The site on YtkD, a putative bacterial 8-oxo-dGTP diphosphatase, mixes aromatic and aliphatic side chains with charged groups and exposed backbone. A binder has to cover the greasy surfaces while compensating any polar group it strips of water.

Target sequence: MEFRTYPFGEVGQYFSADIMAVYKGRWLFCMHRERETWEHPSGYIEVGETPMEAAKRELYEETGAIDFEIEPLCDYYIDGDLNGTHFRGGGQVYLAVVHKLGALPRGSEMRKVGLFDHLPEKLTYPILREYFPIAQEKWRSHTAG

The starting design is a helical minibinder of 63 residues: MNKYMQEIVDSLEKQIKELLAKSDDPEIIELYEKFMKKKEEGKMFKFLIPFANAIGKFKKKLQ

The two are predicted to dock like this:
């Protein structure tokens, strides 16, 4: 599978919204109820939603974040076969700075959240290593003071 | 669901049905049941890659 990042907005059509979230200076990840690996908040964009609306909704749904600032980070595009299924589509990635983190909402697919100084070792999506540096650089621009 | 997402889901379903046509392995039946449940619940996004990987494992097992 081929993965490539692009400047925000360049892919033009998106099936997913993805969030690199920071809380109290640490990266905020979530763990799916059916998994033992860590992942960034993400989900597909629903009918009638903008990518930004989906990002805000998924961030709340998957971490319980209730007070945050969110901004564009980058686009990505995936194209390739995995075991006879062709994956092709774009995602839009946001950086979110969370100020208040509530409980995971009832019915969430996630069982818990975690705070990390770096990427978790056990990632659901190892490809995250490809764009995490972009998020780190953007976050550094917020803390350079 | 956007057209891209629908195409992936349709491809996964077709492949699982092909496995069922070749085998009565309880694990493949269980895979199909899990797939249909996630599809009905609208929760396929987090499982697209896991289902593709599971299909690959069963294709290899049936070789």

All structures and binding changes here are computed predictions, not observations. Each step modifies the baseline, meaning the best design so far.

## Step 1: N2D/K43L/P50Q

With N2D/K43L/P50Q introduced, predicted affinity falls. Binder position 2 trades target F15 for Y44, L43 largely loses the lysine's contact with target E109, and Q50 gains a hydrogen bond to target R35. Removing a positive charge near E109 may outweigh the gains, but the effects cannot be separated. The starting design remains the baseline.

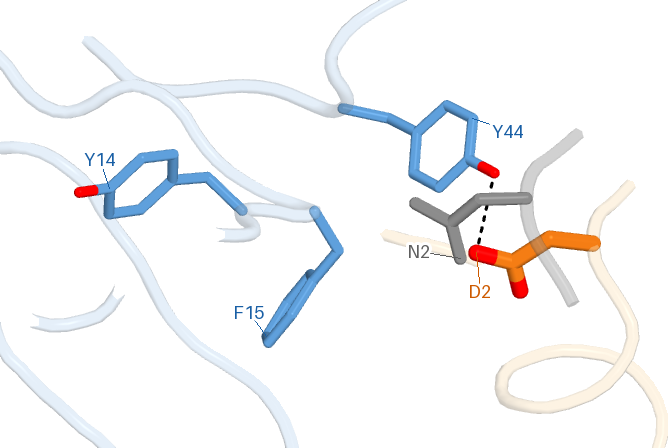
N2D, with the old side chain gray, the new one orange, and target Y14, F15 and Y44 blue. The close-ups each come from a single predicted structure, whose polar contacts are dashed; a bond that most other predictions lack is treated as absent in the text.

## Step 2: M5F

The bottom line on M5F is improved predicted binding. Both side chains lie against target Y44 from helix 1, so the partner is unchanged. A rigid ring probably fits the tyrosine better than flexible methionine does. M5F is carried forward.

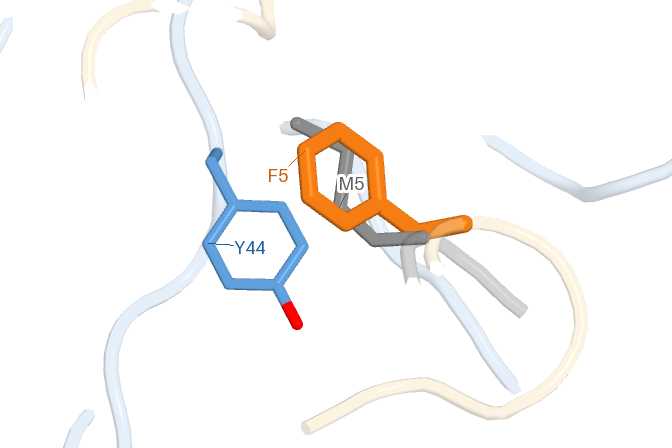
M5F beside target Y44.

## Step 3: L12N/I49W

The L12N/I49W variant looks neither better nor worse than the baseline in the model. N12 adds a hydrogen bond to target T85, while binder Q15 loses its own. In helix 3, W49 keeps isoleucine's contacts with target L82 and F87 and reaches M1, Y125 and P126. The wider footprint brings no net benefit, and neither change is kept.

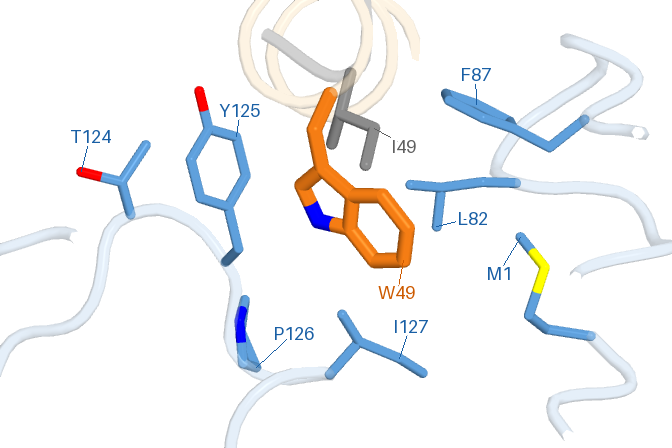
I49W among target M1, L82, F87, Y125 and P126.

## Step 4: L12S/A52H/G56V

With L12S/A52H/G56V, predicted affinity drops sharply, and the binder can no longer be placed reliably. In the baseline, L12 touches target T85, while A52 sits against target L82 and F87, its backbone bonded to N83. Larger residues at 52 and 56 may crowd that close approach, though shortening residue 12 could also contribute.

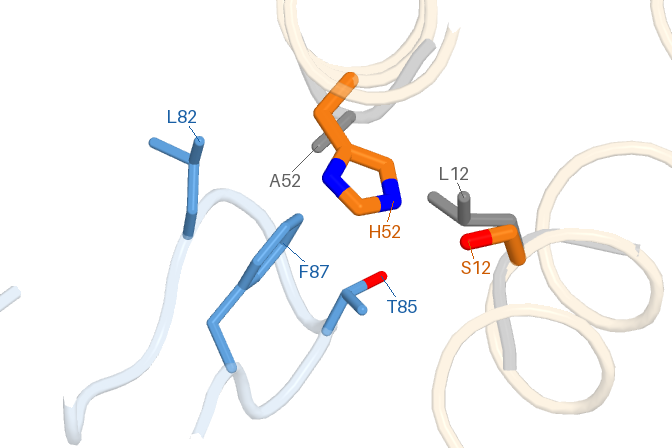
A52H and L12S, laid onto the earlier design's pose, with target L82, T85 and F87.

## Step 5: K38N/F45E

For K38N/F45E, the verdict is much poorer predicted binding, with no trustworthy docking arrangement. Binder F45 normally covers target F15, S16, G43 and Y44, and K38 in helix 2 pairs with target E34. Burying a carboxylate in the ring's place is probably costly, but the salt bridge is removed at the same time.

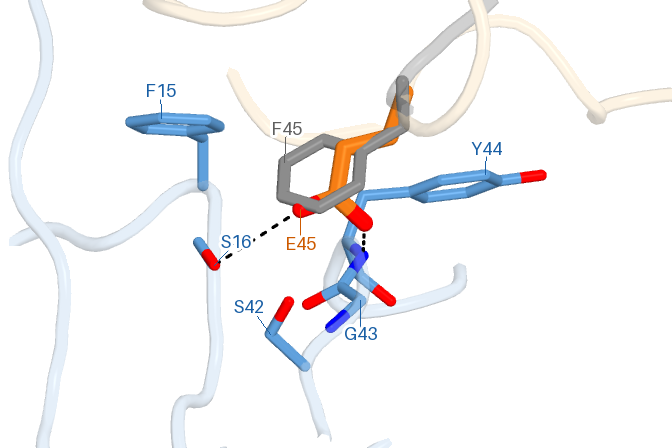
F45E with target F15, S16, S42, G43 and Y44.

## Step 6: L48M/I49W

The L48M/I49W variant is predicted to bind about as well as the baseline. M48 meets target F87 just as leucine does, and W49 adds only target M1 to its existing partners. These hydrophobic swaps seem tolerated, but the baseline stays.

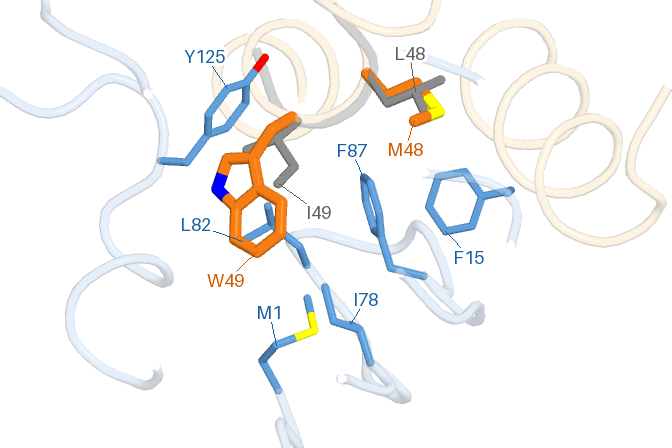
I49W and L48M with target M1, F15, L82, F87 and Y125.

## Step 7: K43R/I49T/A52L

Introducing K43R/I49T/A52L lowers computed affinity greatly and leaves the binding geometry uncertain. Baseline K43 only grazes target E109, whereas I49 and A52 both rest on target L82 and F87. Threonine may cover that patch poorly, and leucine may be too bulky at 52, which would agree with step 4 without proving it.

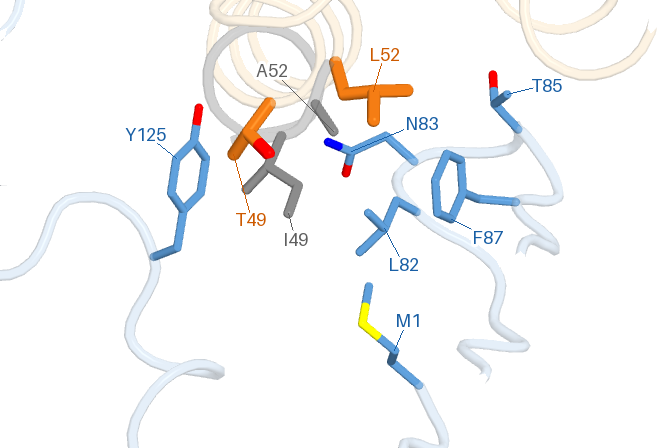
A52L and I49T with target L82, N83, T85 and F87.

## Step 8: K46R/K59Q

The bottom line on K46R/K59Q is far poorer predicted binding. Binder K46 forms salt bridges with target E39 and E62 and hydrogen bonds with S42. Arginine retains these but brings its charge close to target R35. Meanwhile, Q59 loses the lysine's bond to the target N83 backbone, and binder Q15 loses its bond to target G84. Repulsion, lost hydrogen bonds or both could be responsible.

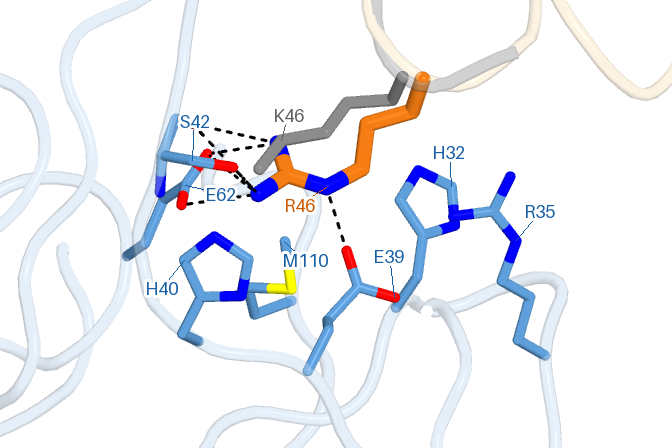
K46R with target H32, R35, E39, S42, E62 and M110.

## Step 9: E7W/S11N

In the model, E7W/S11N looks like a much worse binder than the baseline. W7 touches target H86 but forfeits the glutamate's salt bridge to target R88. Position 11 only brushes target G84 and T85 either way, so the lost charge pair is the likelier cause.

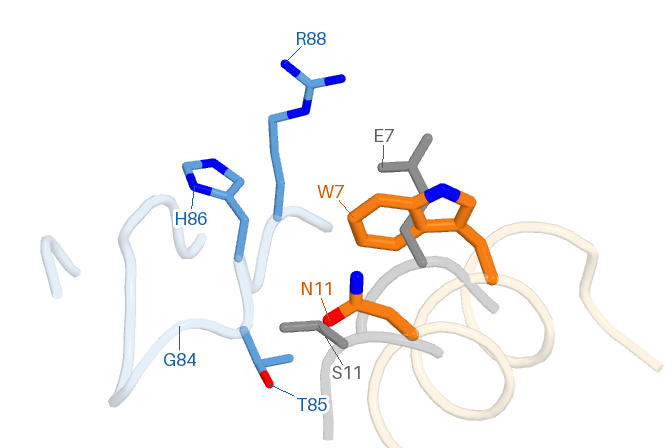
S11N and E7W with target G84, T85, H86 and R88.

## Step 10: I49W/N53L

With I49W/N53L introduced, predicted affinity rises. W49 gives up target F87, keeps L82 and reaches M1, Y125 and P126. L53 settles against target L82, which the asparagine scarcely touches. Since W49 brings no net gain in its earlier pairings, the leucine, alone or with the tryptophan, plausibly completes a hydrophobic patch. Both changes join the baseline.

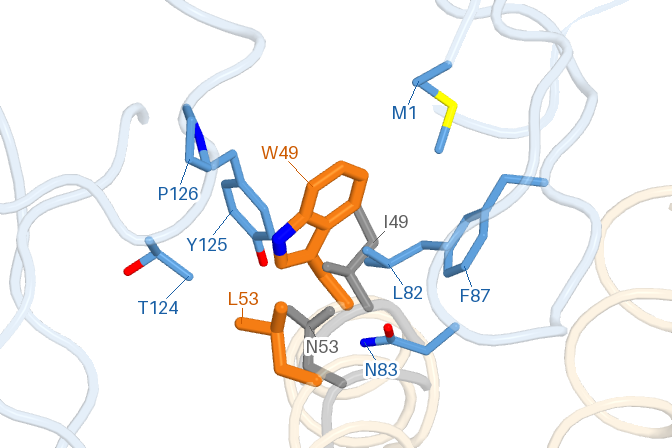
I49W and N53L with target M1, L82, N83, Y125 and P126.

## Step 11: F5L/K46H

For F5L/K46H, the prediction is much weaker binding. L5 keeps target Y44 but loses F15. H46 hydrogen-bonds to target E39 and E62 where lysine makes salt bridges. A mostly neutral histidine probably compensates those carboxylates poorly, although the lost ring at 5 may share the blame.

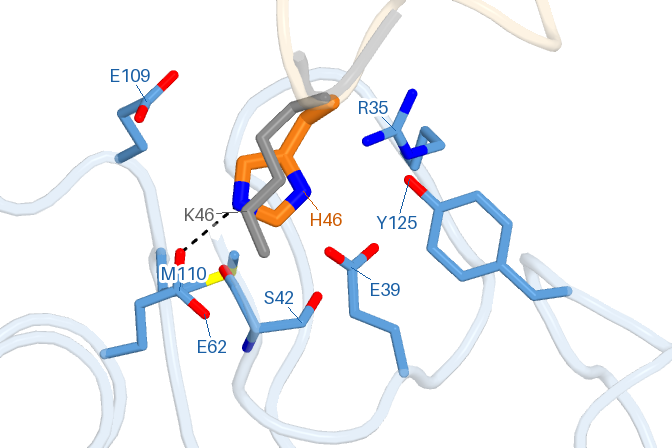
K46H with target R35, E39, S42, E62 and M110.

## Step 12: A54S

The A54S variant looks level with the baseline in predicted affinity. Neither side chain makes a lasting contact with the target, which probably explains the indifference. The baseline is unchanged.

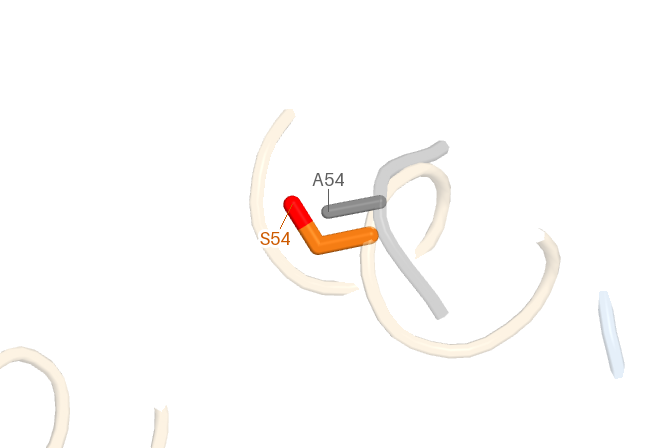
A54S, with no target residue close enough to draw.

## Step 13: L12N/L48M/A54S

With L12N/L48M/A54S, computed affinity rises. N12 replaces a nonpolar contact with a hydrogen bond to target T85, and M48 touches target F15 as well as F87. Nearby, binder S11 bonds to the target H86 backbone, and binder A52 and I55 gain contacts with target T85 and N83, respectively. Each change has already appeared in a neutral variant, so the benefit seems to depend on context. All three are kept.

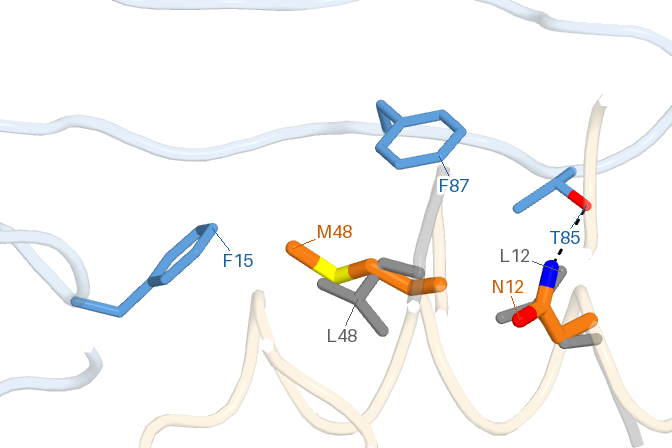
L48M and L12N with target F15, T85 and F87.

## Step 14: S11Q

The bottom line on S11Q is that predicted binding is essentially unaffected. Glutamine preserves the bond to the target H86 backbone and adds packing there, but binder A52 and I55 lose their new contacts. These effects may cancel, and serine stays.

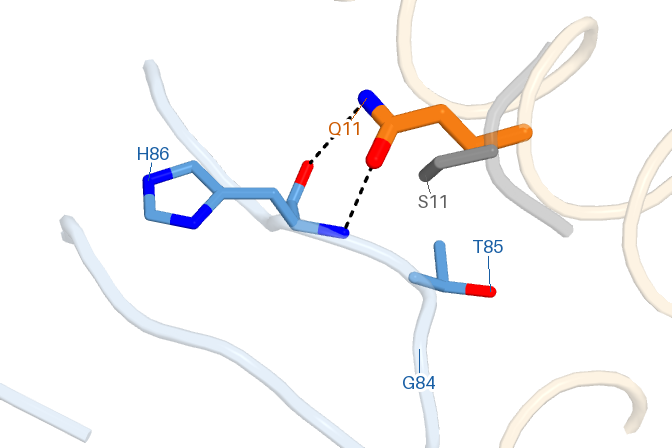
S11Q with target G84, T85 and H86.

## Step 15: I8W/Q15R

The I8W/Q15R variant is modelled as a far worse binder than the baseline. I8 nestles against target F15 and F87, whereas W8 engages T85 and H86 instead. R15 adds hydrogen bonds to target N83, G84 and T85, but binder Y4, F5 and S11 all lose contacts. The new polar bonds apparently cannot repay the disturbed seating of helix 1.

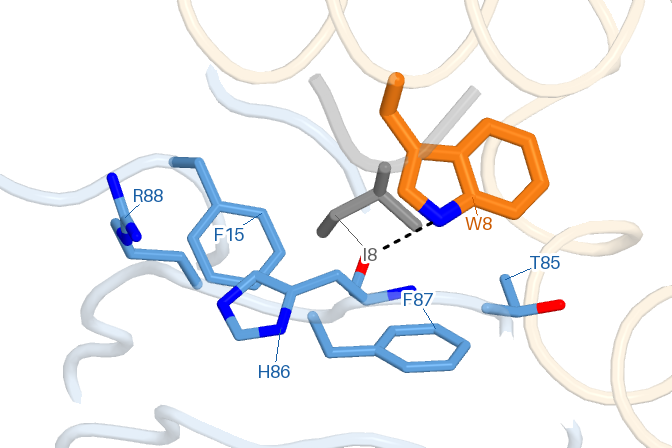
I8W with target F15, T85, H86 and F87.

## Step 16: I55L

With I55L introduced, predicted affinity falls steeply. Leucine loses the contact with target N83, and over in helix 1, F5 and I8 lose target F15 while Y4 loses target G89. Altered branching may shift how the helices sit together, though the contacts do not fully explain so large an effect.

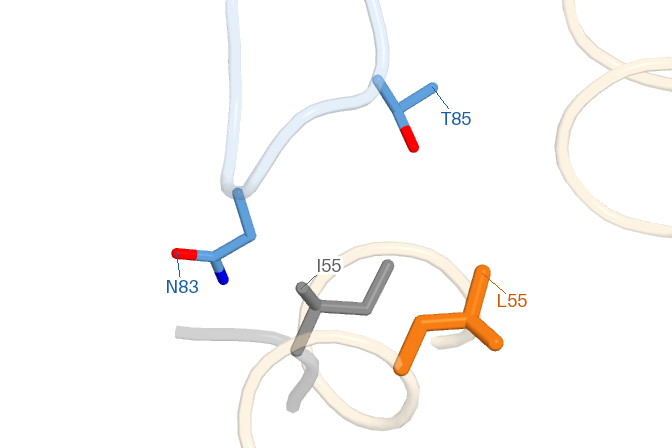
I55L with target N83 and T85.

## What this target wants

The best design comes from step 13, carries M5F/L12N/L48M/I49W/N53L/A54S, and is predicted to bind far better than the start.

Final sequence: MNKYFQEIVDSNEKQIKELLAKSDDPEIIELYEKFMKKKEEGKMFKFMWPFALSIGKFKKKLQ

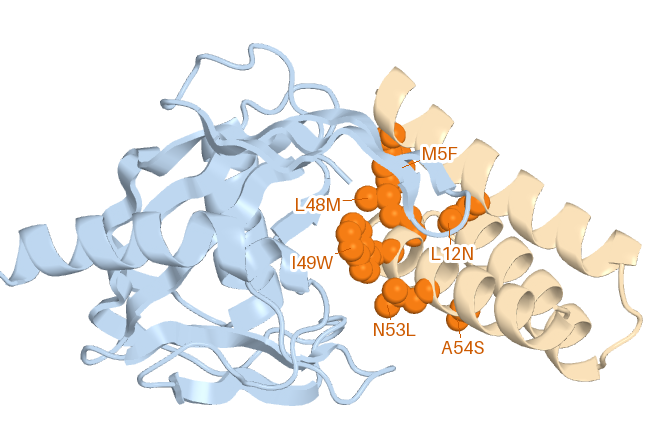
The final complex, with the target pale blue, the binder pale orange, and side chains that differ from the start as orange spheres.

The predictions favor hydrophobic coverage of target F15, Y44 and F87, using phenylalanines at binder positions 5 and 45, isoleucine at 8 and methionine at 48. Around target L82 and N83, they favor W49 paired with L53, a small residue at 52 and isoleucine at 55.

The preferred polar contacts are binder K46 with target E39 and E62, E7 with target R88, K38 with target E34, N12 with target T85, and K59 with the target N83 backbone. Position 11 accepts serine or glutamine, and 54 alanine or serine.

The predictions argue against charge at 45, bulk at 8 or 52, removing salt bridges, and even conservative replacements at 46 or 55. Most of these preferences are inferred from combined changes; only the gain from M5F and the loss from I55L are traced to a single residue.